The target is a DsbA family protein from an unclassified Vibrio, possibly a single domain of it: MNKNIDYYFTTASPLANLASLADDFLRSRSDKSLIYKPISITQMIENSIEPAIECRLHSIADHCLPDKIVIALQETRNNVGEFVIKVWSALWLYDKDLNDINELKDILRSMGLDAELVLRYANSKDVQSIYKSNTTEAITRNSLGLTMTDQRIFVR

The starting design is a 67-residue minibinder with three helices: SSSGESAEERQERVRREGRKTREQLRKVQPEDSPKMQVAEAELEVAMAELEELAALDGEDLDALLEQ

The two are predicted to dock like this:
């Protein structure tokens, strides 16, 4: 029985650089941490009944590969928070094109990681399955943002 | 936590980081852009969630995490 907090998000989110604060607050005061659960913008849109929500999600770039890299890093016990912050900076502060695989490789190499190995796993069927599962969980729980495994800390 | 950072100090750190994030975005993103509209909406939600988490003392955090 784990009491970790689920964080449903996309790396394209402008708030992604702040997730490390939540993780720090948990780790400093408990044996719990964030579980990073990237969600598919496309699948969220396909299951949304609100046109305004759909329109807003379409404004976020379709960058599912960085989201899959988060899953790959977490499954291999690498530093997810560092990657999330670097992706946020690239996207929001420097307007980099994160569909450009070379930008993602540069980030991964800056972290001391084997970029090709990480990307190969991120593109695997195992990671795709987790990505879909995270998205289905978020839709079913009607959750985006911070939530507990079995209860929400926050709605939306 | 007994780390010396009070709930108020954690909340102030959240507010400071949120202001810093907003200023960083404002310097590089057009104010009216769809990208900035998304940023403001998402940031508002994240700040509220982080402030609530930051406000919890150890007993409240333990109670929340216990279920």

The binder's first helix lies along the target's L21, F25, W88 and L93. Its second runs from the target's W92 past P14, L15 and L18 to F25, and its third reaches I5, R29, K32 and M148. The contacts are largely hydrophobic, with salt bridges from the binder's R13 and K35 to the target's D24 and D95. All structures and binding outcomes here are computed, not measured.

The first candidate changes E to Q at position 17 and L to G at 61, and is predicted to perform worse than the starting design. The binder's E17 lies against the target's L21, and its L61 against R29. The variant cannot be placed reliably, but glycine removes a side chain and favors helices poorly, a plausible cost. The start remains the best design so far.

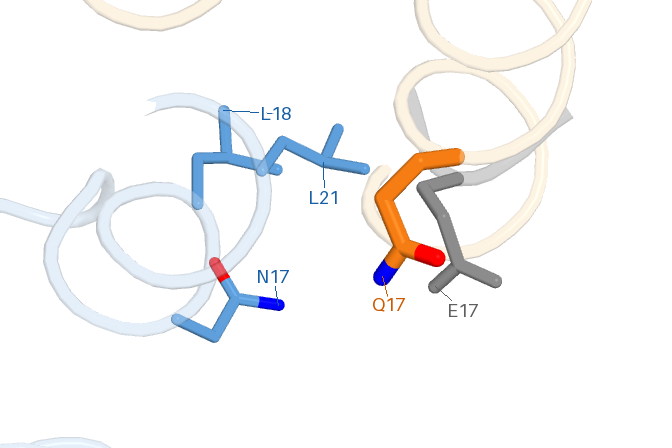
E to Q at binder position 17 near the target's N17, L18 and L21, with the old side chain gray, the new one orange and target residues blue. These views use one predicted model apiece and draw its polar contacts as dashes; the text counts only contacts that most of the models share.

Changing E to D at 17, E to M at 49 and L to Q at 53 greatly weakens predicted binding. The binder's E49 touches the target's L146 and F154, while its L53 nestles against A22 and F25. No dependable pose emerges, though a polar amide seems ill suited to the greasy site around 53.

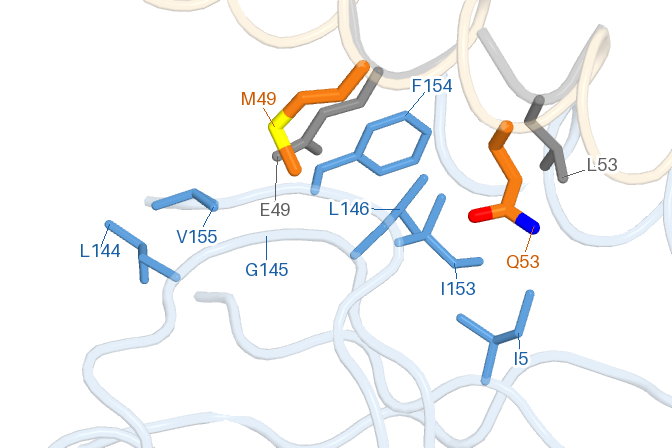
L to Q at 53 and E to M at 49, with the variant laid onto the earlier pose near the target's I5, L146 and F154.

With T to I at 21 and K to R at 35, the binder should bind more avidly than the best design so far. Threonine hydrogen-bonds to the target's N17 and touches W88; isoleucine instead rests against N17 and L18. Lysine's links to the target's L91, W92 and D95 go, and arginine finds no lasting partner. Extra hydrophobic contact at 21 may outweigh the lost polar bonds, although neither edit is tested alone. Both are carried forward.

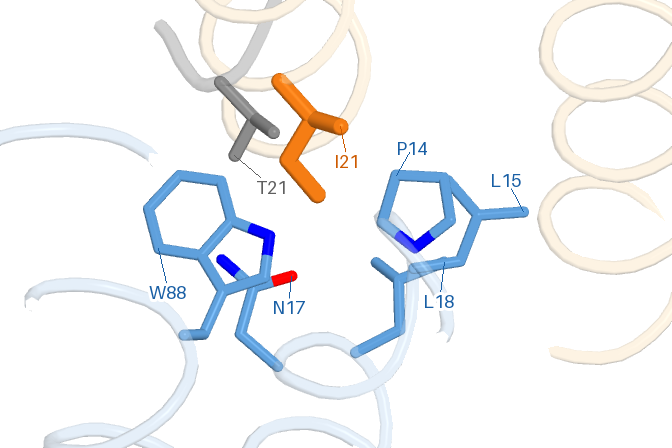
T to I at 21, among the target's P14, L15, N17, L18 and W88.

Replacing L with S at 56 and Q with L at 67 weakens modelled binding to the target. Serine keeps the backbone hydrogen bond to the target's R29. At the binder's tip, leucine loses glutamine's backbone bond to the target's K3 and only grazes Q151. The binder's V14 and L64 also lose contacts while its L65 gains some, so the cause is unclear. The pair is set aside.

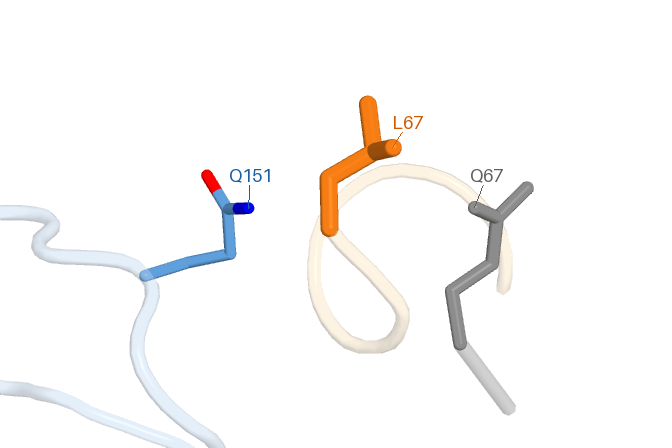
Q to L at 67 near the target's Q151, with the old binder laid onto the new pose.

In the computational screen, E to R at 49 with L to I at 53 is predicted to weaken binding sharply. In the best design so far, E49 touches the target's L146, and L53 fits among A22, F25 and M148. The variant's placement is uncertain. One edit reverses a charge and the other moves a branch next to the backbone, so either could spoil the fit.

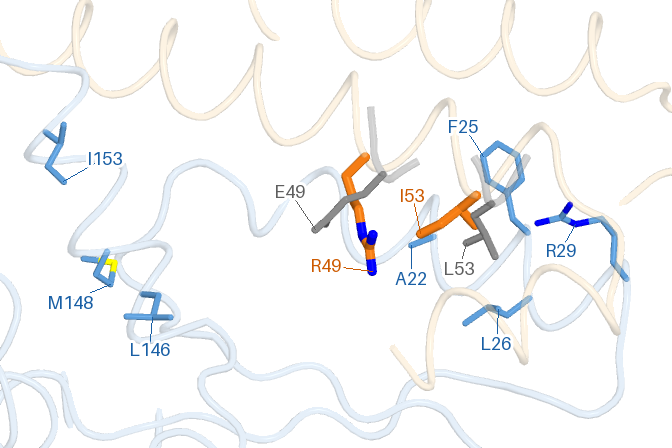
L to I at 53 and E to R at 49, near the target's A22, F25, L146 and M148.

The candidate with E to L at 42 and L to E at 61 is predicted to perform far worse than the best design so far. The binder's E42 touches the target's L15, and its L61 lies against L26 and R29. Glutamate might be expected to pair with that arginine, but it sacrifices a hydrophobic side chain, and no trustworthy pose supports such a pairing.

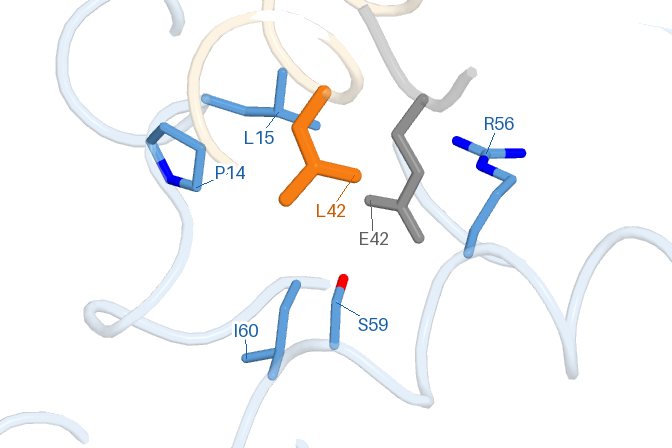
E to L at 42, near the target's P14, L15, R56, S59 and I60.

Changing Q to N at 29, L to S at 53 and E to D at 66 weakens predicted binding. The binder's Q29 leans on the target's W92, while its E66 only brushes M1 and K3. The new arrangement is unresolved, but small, polar serine probably leaves leucine's hydrophobic site underfilled.

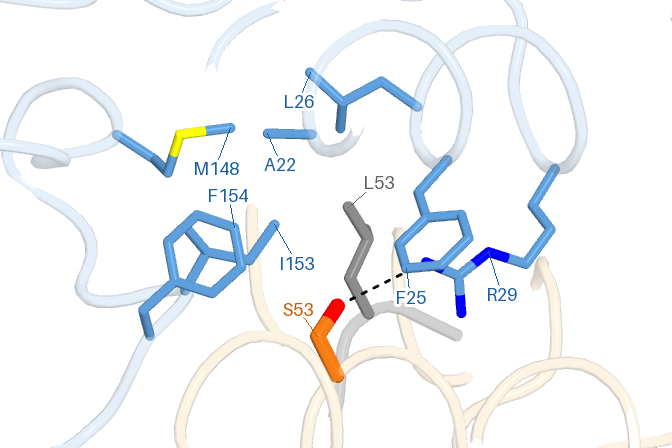
L to S at 53, near the target's A22, F25, L26, R29 and M148.

With V to L at 14, L to W at 43 and L to M at 53, the binder should bind far less avidly than the best design so far. Its V14 meets the target's L21 and F25, and its L43 meets L15. All the replacements are hydrophobic, so added bulk or altered shape may be the trouble, though there is no reliable pose to show it.

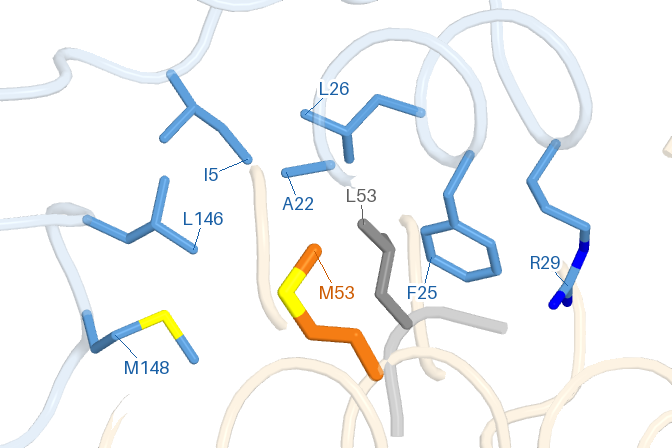
L to M at 53, near the target's A22, F25, L26 and M148.

Replacing I with V at 21 and L with R at 43 greatly weakens modelled binding to the target. Valine offers less surface to the target's N17 and L18, and arginine brings a charge where leucine meets the target's L15. Both could erode hydrophobic contact, but the variant's position is uncertain.

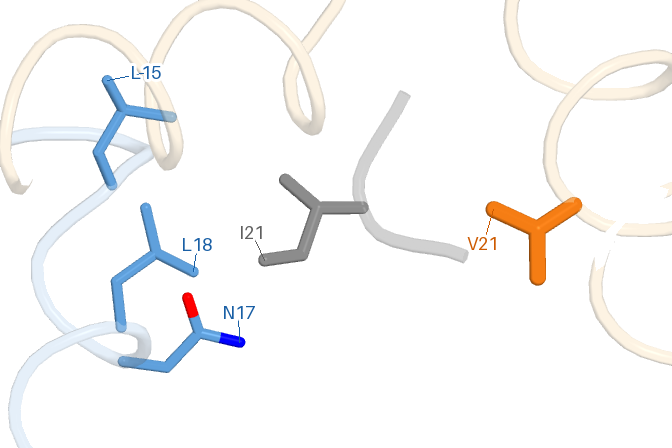
I to V at 21, with the variant laid onto the earlier pose near the target's L15, N17 and L18.

Together, L to F at 50, L to M at 53 and L to M at 61 are predicted to weaken binding. The binder's L50 sits against the target's L18 and A22, where a rigid ring may be hard to accommodate. The methionines also reshape contacts around the target's F25 and R29. Without a convincing pose, the effects cannot be separated.

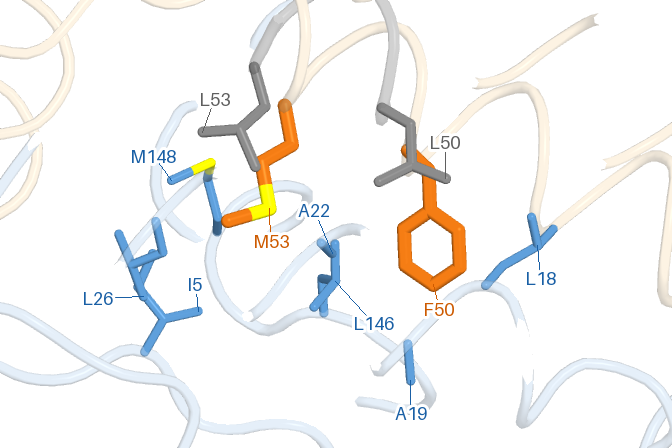
L to M at 53 and L to F at 50, near the target's L18, A19, A22, L26 and M148.

The candidate with Q to W at 29 and L to S at 56 is predicted to perform better than the best design so far. Glutamine touches the target's W92, yet tryptophan holds no consistent contact, and serine simply keeps the backbone bond to R29. The pose shifts: the binder's L65 gains the target's L26, while its R13, V14 and L64 lose contacts. These changes do not explain the gain. Serine 56 also appears in a losing pair, which hints that tryptophan matters more. Both edits are kept.

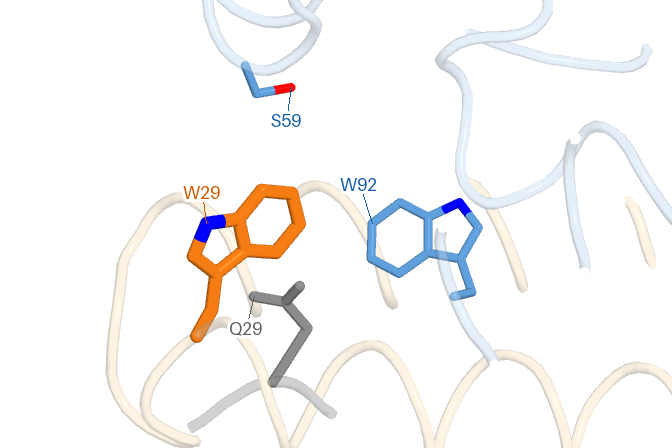
Q to W at 29, near the target's S59 and W92.

Changing P to G at 30, V to A at 38 and Q to L at 67 improves predicted binding. Positions 30 and 67 have no stable target contact before or after, and alanine touches the target's R56 as valine does. Elsewhere, the binder's W29 now reaches R56 and its A46 reaches V155. A more flexible loop and a smaller side chain at 38 may let the helices settle closer. All three edits are carried forward.

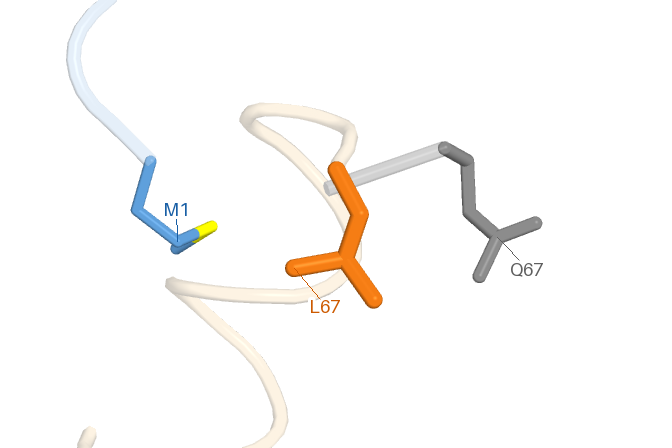
Q to L at 67 near the target's M1, with the old binder laid onto the new pose.

With E to R at 17, I to L at 21 and E to Q at 49, the binder should bind less avidly than the best design so far. Arginine adds hydrogen bonds to the target's N17 and S20, and leucine adds contact with P14. Glutamine, however, loses glutamate's salt bridge to the target's R152, and the binder's W29, A46 and L50 lose R56, V155 and F154 respectively. The new bonds apparently do not compensate.

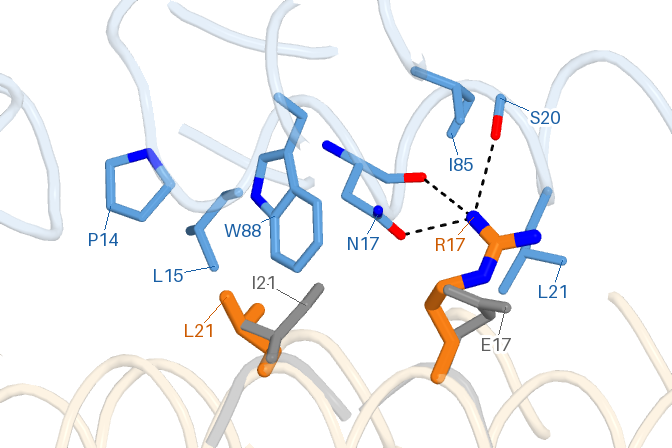
E to R at 17 and I to L at 21, near the target's P14, N17, S20, L21 and W88.

Replacing Q with E at 24 and L with A at 50 weakens modelled binding to the target. Position 24 trades the target's W88 for W92 while keeping L93. Leucine 50 spans the target's L18, A22 and F154, whereas alanine merely skims F25, probably leaving a gap. The salt bridge to the target's R152 also disappears.

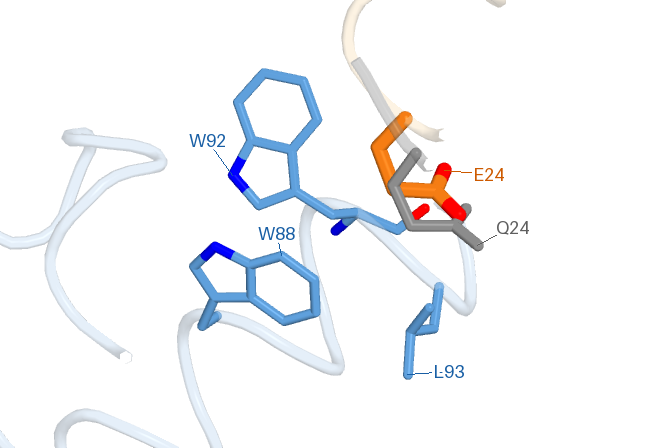
Q to E at 24, beside the target's W88, W92 and L93.

In the screen, A to K at 46, L to F at 53 and L to V at 65 are predicted to weaken binding severely. Lysine touches the target's L15 instead of V155. Phenylalanine keeps F25 and gains L26 but loses A22 and M148. Valine gives up the target's I5, L26, K32 and M148 for a backbone bond to T149. Losing so much hydrophobic contact likely explains the drop.

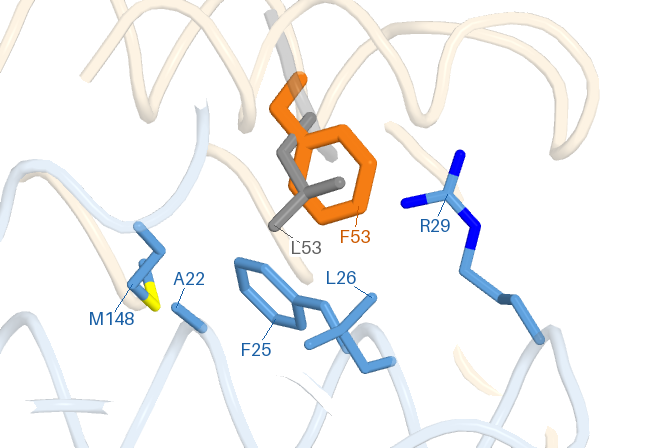
L to F at 53, near the target's A22, F25, L26, R29 and M148.

The candidate with E to R at 42 and A to Y at 54 is predicted to perform far worse than the best design so far. Arginine removes a like-charge pairing with the target's E50 and hydrogen-bonds to the backbone of A52. Tyrosine keeps the target's F25 and bonds to the backbone of L21. Yet the binder's R10, V14 and W29 lose R29, F25 and R56 respectively, suggesting that the larger side chains displace the first helix.

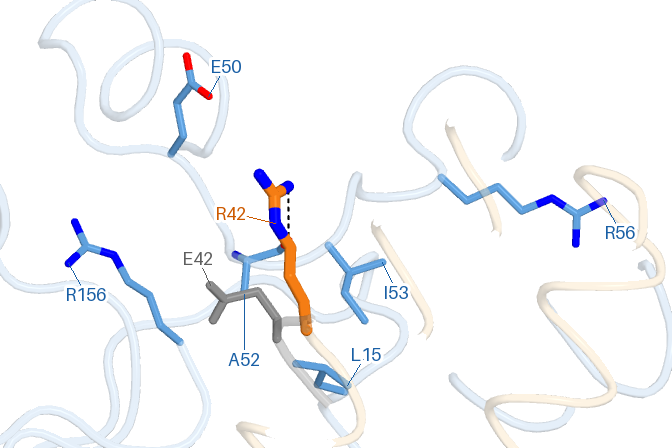
E to R at 42, near the target's E50, A52, I53 and R56.

The best design overall carries I21, W29, G30, R35, A38, S56 and L67. Its modelled interface is confident, and it is predicted to bind far better than the start: SSSGESAEERQERVRREGRKIREQLRKVWGEDSPRMQAAEAELEVAMAELEELAASDGEDLDALLEL

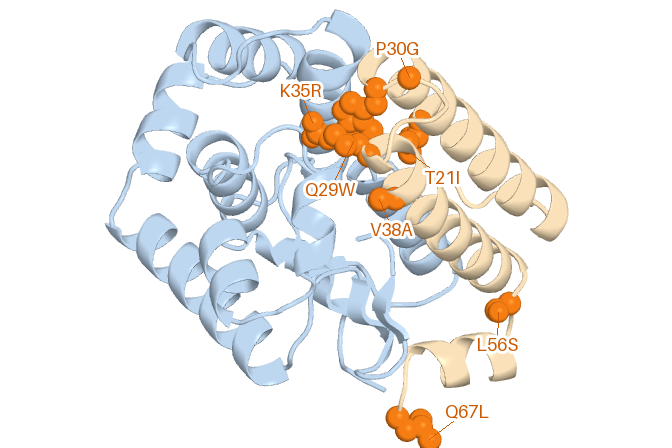
The final complex, with the target pale blue, the binder pale orange and side chains that differ from the start as orange spheres.

The predictions favor a binder that covers the target's hydrophobic surface with closely fitting side chains. They favor leucine at 50 and 53, against the target's L18, A22, F25, M148 and F154, and at 43, 61 and 65, against L15, R29 and the patch around I5. Isoleucine suits 21, by the target's L18 and W88, and tryptophan suits 29, between R56 and W92. Small side chains fit at 38, 46 and 54, and glutamate at 49 pairs with the target's R152.

The predictions disfavor reshaping L53, shrinking L50 or L65, and adding bulk at 46 or 54. They also warn against trading hydrophobic contact for new hydrogen bonds. Because every candidate combines edits, these preferences are inferences about individual positions.